User: The target is a polysaccharide biosynthesis domain-containing protein from Trichinellida, and the binder is a nanobody.

Target sequence: MVEELSNEIEKLSEAFGNDMSIENAWAMTTYDNCQLHMDILSSCNPKYLRLSRCDDEIYNTFREQFPDLKVDVVDEFDLKTEEMKEKWRNFAEHFKDKVSDYNFGTLLRSDSDGVYDSANTFLVPKIQFLAIEIARNRENCNQKFCCS

Starting nanobody: EVQLVESGGGLVQPGGSLRLSCAASGFSLSDSYEIHWVRRAPGKGEELVARIDTYDGSTYYADSVKGRFTISADISKNTAYLQMNSLRVEDTAVYYCARALIYDSGGFFLGWILHWGQGTLVTVSS

How does this design sit on the target?

Expert: Mostly through CDR3, which lies against the target's helical Leu36 and Ile40 and follows its loop from Tyr48 to Arg53. The binder's framework residues Val38, Glu46 and Trp116 gather around target Tyr48, while its Glu34 and Asp104 form salt bridges with target Arg50 and Arg53, respectively. Numbering is sequential along each chain, not an antibody scheme. All structures here, and all gains, losses and ties, are computed rather than measured.

User: What does Leu110Met do in the first round?

Expert: Binder Leu110, in CDR3, rests against target Leu36. The predicted effect is neutral, so the start remains the running best. Methionine also reaches target His37, Ile40, Leu49 and Leu51, but its flexibility may offset that wider contact.

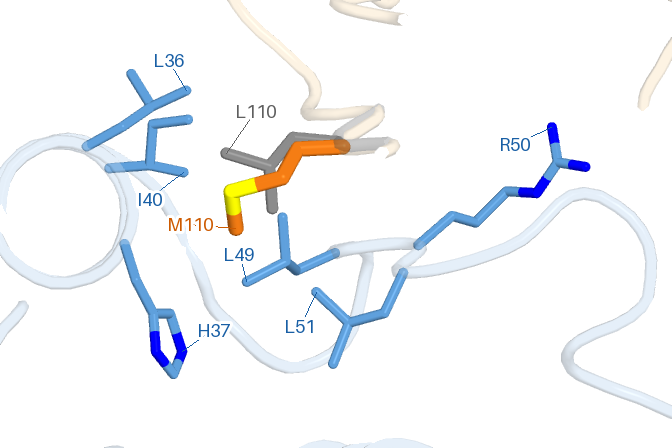
Leu110Met, with the old side chain gray, the new one orange and target residues, including Leu36 and Ile40, blue. Only one of the repeated predictions is pictured each time, with dashes for its possible hydrogen bonds; the text follows the consensus of the predictions, so the two can differ.

User: And Leu110Glu?

Expert: This replaces the same leucine on target Leu36. It is predicted to diminish binding greatly, and no reliable pose emerges. A charge is probably costly in this hydrophobic patch.

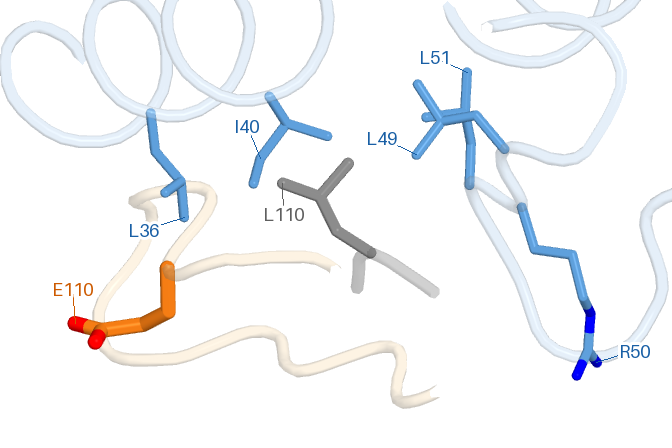
Leu110Glu laid onto the earlier design's pose, near target Leu36, Ile40 and Leu49.

User: What about Phe109Asp + Gly111Val?

Expert: Binder Phe109 lies along target residues Arg50 to Arg53, and binder Gly111 shares a backbone hydrogen bond with that Arg50. The predicted effect is strongly negative, leaving the binder's placement uncertain. Lost aromatic packing or crowding by valine could each be responsible.

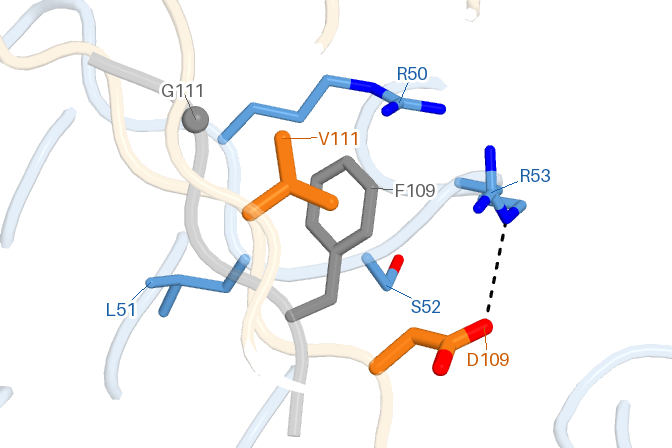
Phe109Asp + Gly111Val beside target Arg50, Leu51, Ser52 and Arg53.

User: How does Gly111Leu + Trp112Val fare?

Expert: The glycine bonds to target Arg50, and the tryptophan covers target Ile40 and Cys44. The pair is predicted to diminish binding sharply, again without a trustworthy pose. It adds bulk at the backbone pairing and removes a large ring, and either might hurt.

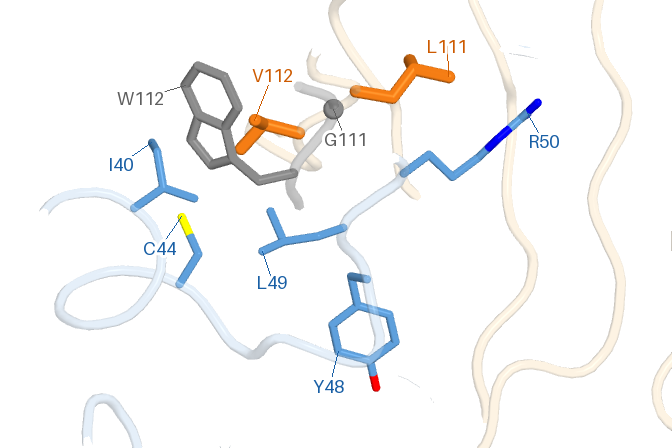
Gly111Leu + Trp112Val near target Ile40, Cys44 and Arg50.

User: What about Gly111Ala?

Expert: Glycine's one contact is that backbone bond to target Arg50. The edit is predicted to boost binding and gives a new running best. Alanine keeps the bond, though binder Glu34 and Phe108 lose some packing. A methyl group may steady the loop while taking little room.

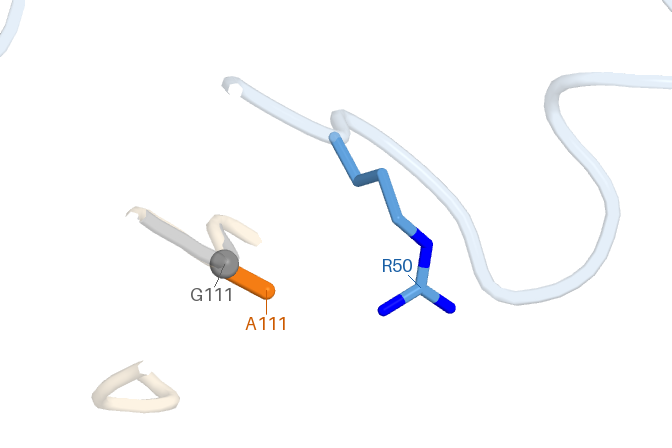
Gly111Ala beside target Arg50.

User: What does Leu114Ser do on top of that?

Expert: Binder Leu114, late in CDR3, has no lasting contact with the target. The predicted effect is positive, and the edit is carried forward. Serine makes no lasting contact either, so the interface does not explain the gain.

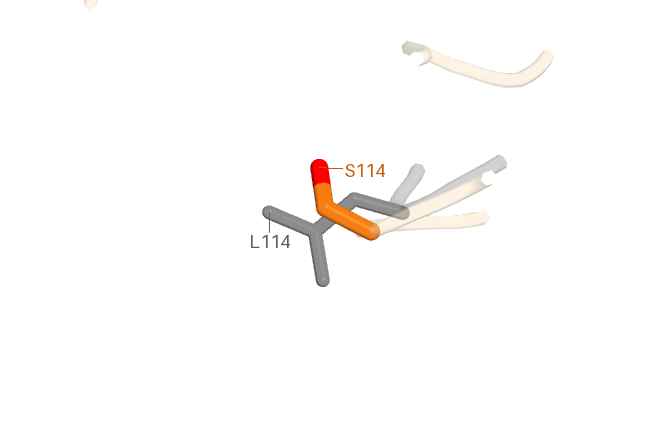
Leu114Ser, with no target residue close enough to be drawn.

User: And Leu110Asp + Trp112Leu?

Expert: The binder's Leu110 now touches target Leu36 and Leu49, and its Trp112 still covers target Ile40 and Cys44. The predicted effect is strongly negative. In a different pose, the aspartate bonds through its backbone to target Leu51 and forms a salt bridge with target Lys126, while the new leucine meets target Leu36 and Ile40. These apparently cannot replace the original hydrophobic packing.

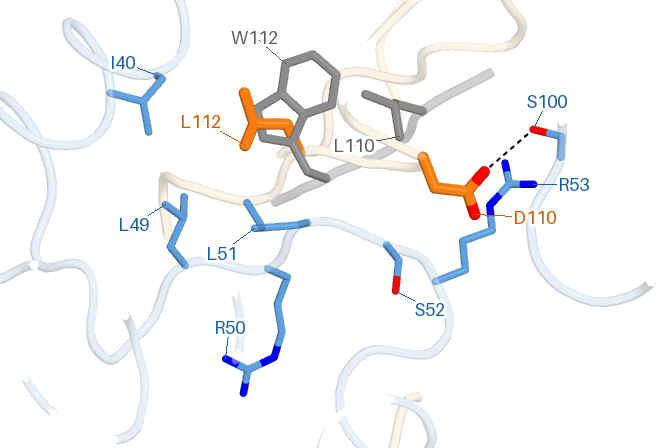
Leu110Asp + Trp112Leu, with the old binder laid onto the new pose, near target Ile40, Leu51 and Ser52.

User: What happens with Gly107Gln?

Expert: Binder Gly107, in CDR3, hydrogen-bonds through its backbone to target Lys126. Predicted binding is about unchanged, so the edit is not kept. The bond persists and nearby contacts shift, but glutamine adds no packing of its own, which may explain the tie.

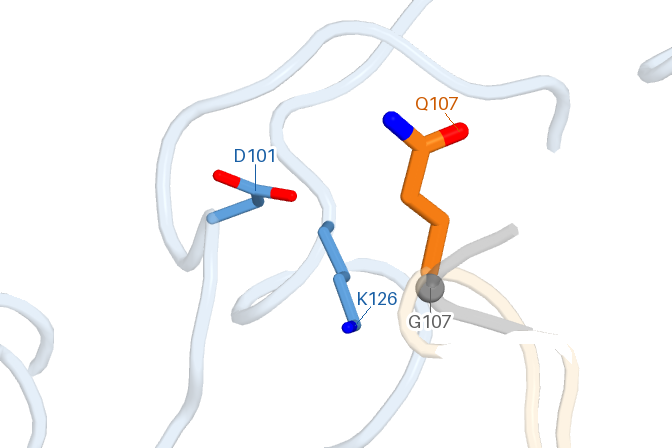
Gly107Gln near target Asp101 and Lys126.

User: And Phe109Lys?

Expert: The phenylalanine spans target Arg50 to Arg53. Replacing it is predicted to diminish binding greatly, with no dependable pose. Lysine removes the ring and would bring positive charge near two arginines, both plausible penalties.

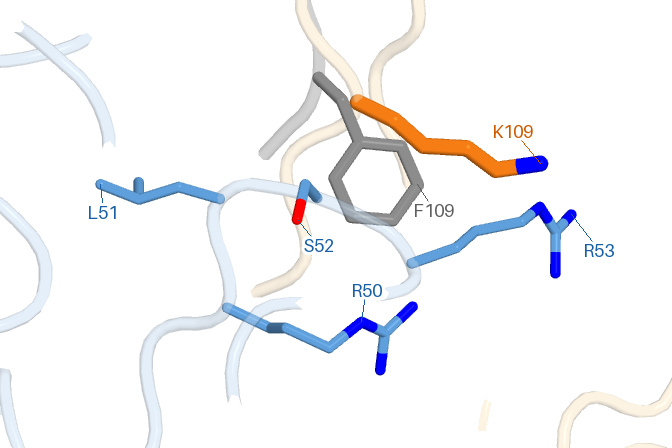
Phe109Lys beside target residues Arg50 to Arg53.

User: What about Arg51His + Gly107Phe?

Expert: Binder Arg51, in CDR2, sits against the like-charged target Arg50, and binder Gly107 has its backbone bond to target Lys126. Together the edits are predicted to boost binding, and both join the running best. Histidine still touches target Arg50, while phenylalanine keeps the bond and nestles against target Asp101, Phe104, Thr106 and Lys126. Less repulsion and more packing may both help, but this round cannot separate them.

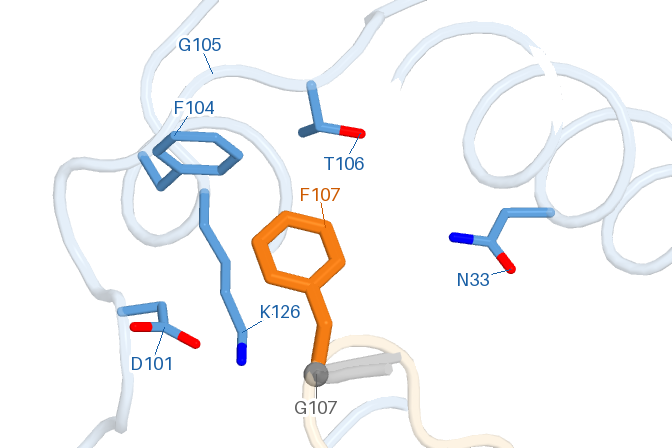
Gly107Phe among target Asp101, Phe104, Thr106 and Lys126.

User: How does Phe107Tyr + Phe109Tyr compare?

Expert: Binder Phe107 occupies that patch around target Phe104, and binder Phe109 follows target Arg50 to Arg53. The predicted effect is strongly negative. The binder's Tyr107 retains only the backbone bond, whereas its Tyr109 keeps its packing and adds a hydrogen bond to target Arg50. That suggests a poor fit at 107, though neither edit is isolated.

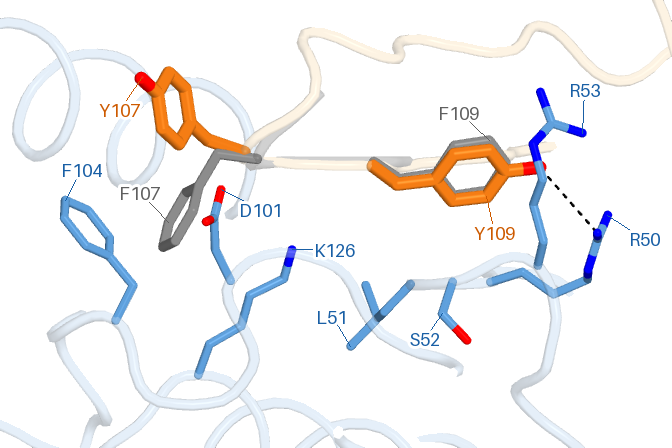
Phe107Tyr + Phe109Tyr near target Arg50, Arg53, Phe104 and Lys126.

User: And Phe108Ser + Ala111Ile?

Expert: Binder Phe108 touches target Asn33, Leu36 and Phe129, while binder Ala111 bonds to and rests on target Arg50. This pair is predicted to diminish binding steeply. Serine only grazes target Asn33. Isoleucine keeps alanine's contacts, but binder His51 and Tyr60 lose theirs. The missing ring, the added bulk or both could be the cause.

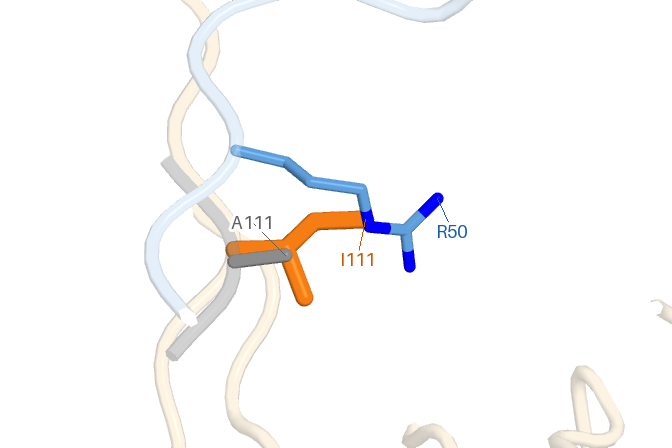
Ala111Ile beside target Arg50.

User: What does Gly106Ser do?

Expert: Binder Gly106, in CDR3, just brushes target Ser100 and Lys126. The predicted effect is negative. Serine also skims target Asp101, but binder His51, Tyr60 and Phe107 each lose some packing. Glycine may allow a loop shape that serine disfavors.

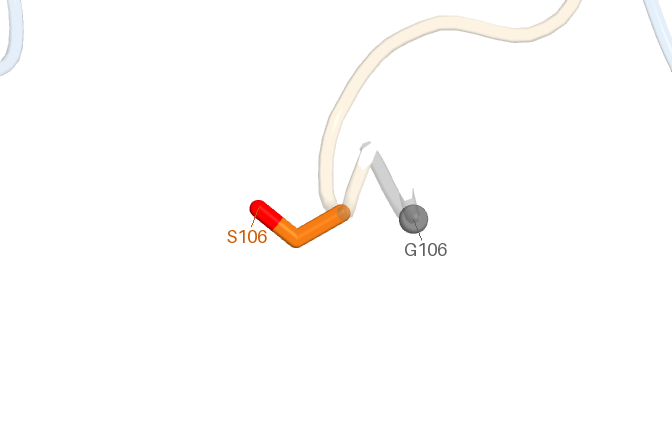
Gly106Ser, with no target residue near enough to appear.

User: What about Phe109Ile?

Expert: The ring lies across target Arg50 to Arg53, and the edit is predicted to diminish binding. Isoleucine makes backbone bonds with target Leu51 and Ser52, but its packing covers only target Ser52 and Arg53. A branched side chain probably covers this stretch less well than a flat ring.

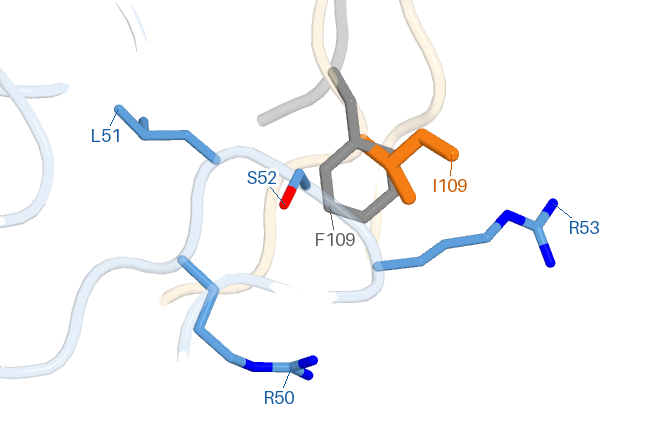
Phe109Ile along target residues Arg50 to Arg53.

User: And Tyr103Thr?

Expert: Binder Tyr103, in CDR3, leans on target Leu36. The predicted effect is strongly negative. Threonine keeps that contact, although binder Phe108 leaves target Phe129. The contacts hardly explain so large a drop; perhaps tyrosine supports the loop's shape.

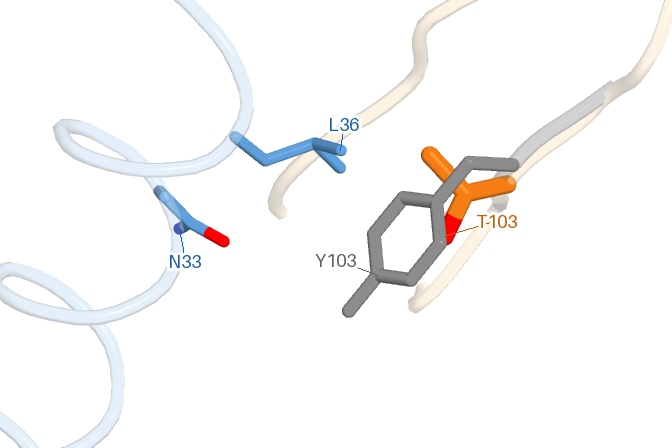
Tyr103Thr near target Asn33 and Leu36.

User: How does Ala111Lys fare?

Expert: Alanine meets target Arg50 through both packing and a backbone bond. Lysine is predicted to diminish binding greatly. Those contacts survive, but binder Glu34 loses its salt bridge to that arginine, and binder Val38 and His51 lose their packing. A long, positive side chain likely crowds and repels the arginine.

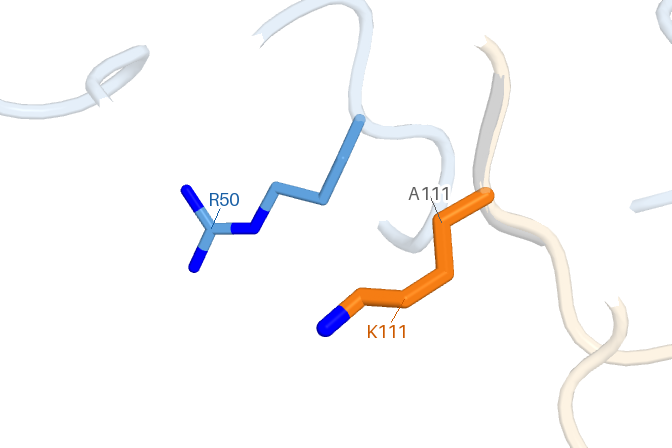
Ala111Lys beside target Arg50.

User: What about Phe107Tyr + Trp112Met?

Expert: The phenylalanine sits against target Asp101, Phe104, Thr106 and Lys126, and the tryptophan against target Ile40 and Cys44. The predicted effect is strongly negative. Tyrosine keeps the backbone bond but packs only against target Asp101, while methionine reaches both of tryptophan's partners. The hydroxyl may again fit poorly, though losing the tryptophan ring could matter too.

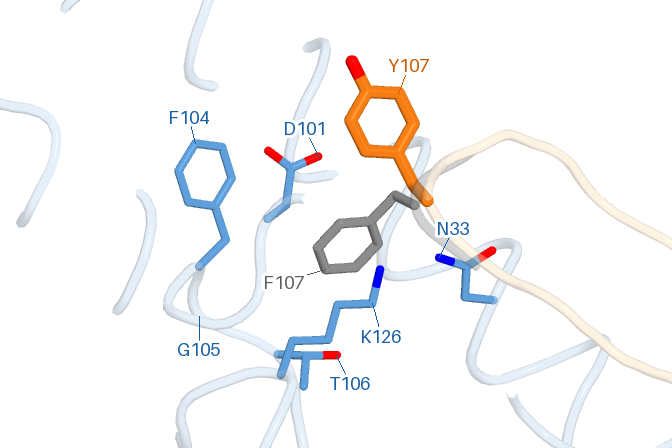
Phe107Tyr near target Asp101, Phe104, Thr106 and Lys126.

User: And Phe108His?

Expert: Binder Phe108 contacts target Asn33, Leu36 and Phe129. Predicted binding stays about level, and the running best stands. Histidine lies against target Trp26, Thr29, Thr30 and Asn33, seemingly trading one patch for a comparable one.

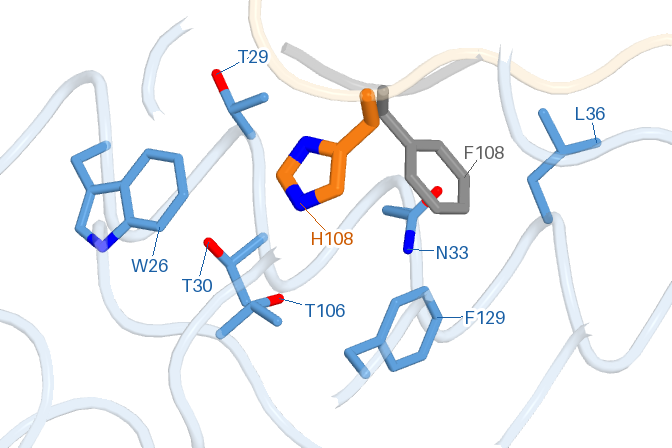
Phe108His among target Trp26, Thr29, Thr30 and Asn33.

User: Which design is best overall?

Expert: The one carrying Arg51His + Gly107Phe + Gly111Ala + Leu114Ser. It is predicted to bind far better than the start, with a confidently modelled interface.

Final sequence: EVQLVESGGGLVQPGGSLRLSCAASGFSLSDSYEIHWVRRAPGKGEELVAHIDTYDGSTYYADSVKGRFTISADISKNTAYLQMNSLRVEDTAVYYCARALIYDSGFFFLAWISHWGQGTLVTVSS

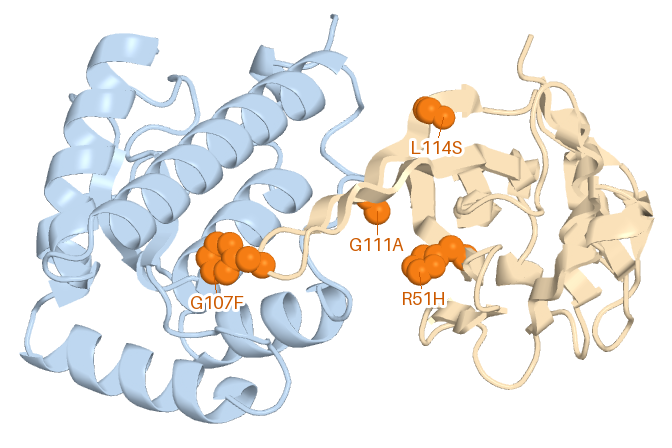
The whole final complex, with the target pale blue, the binder pale orange and side chains that differ from the start as orange spheres.

User: What does this target want from a binder?

Expert: The predictions favor a largely hydrophobic CDR3. That means binder Phe107 on the patch around target Phe104, binder Phe109 along target Arg50 to Arg53, and binder Tyr103, Leu110 and Trp112 over target Leu36, Ile40 and Cys44. Binder position 108 accepts phenylalanine or histidine, and 110 accepts leucine or methionine. Small residues are favored nearby: glycine at 106, alanine at 111 and, for reasons the contacts leave open, serine at 114.

Around that core, the best model keeps the framework against target Tyr48, binder Tyr60 on target Asp56, and acidic partners for target Arg50 and Arg53. It has histidine at binder position 51, though that edit's own contribution is unknown.

The predictions argue against charge at binder positions 109 and 110, bulk at 111 and a smaller residue at 103. Tyrosine at 107, serine at 108 and replacements for the binder's Trp112 also look unfavorable, but that evidence comes only from paired edits.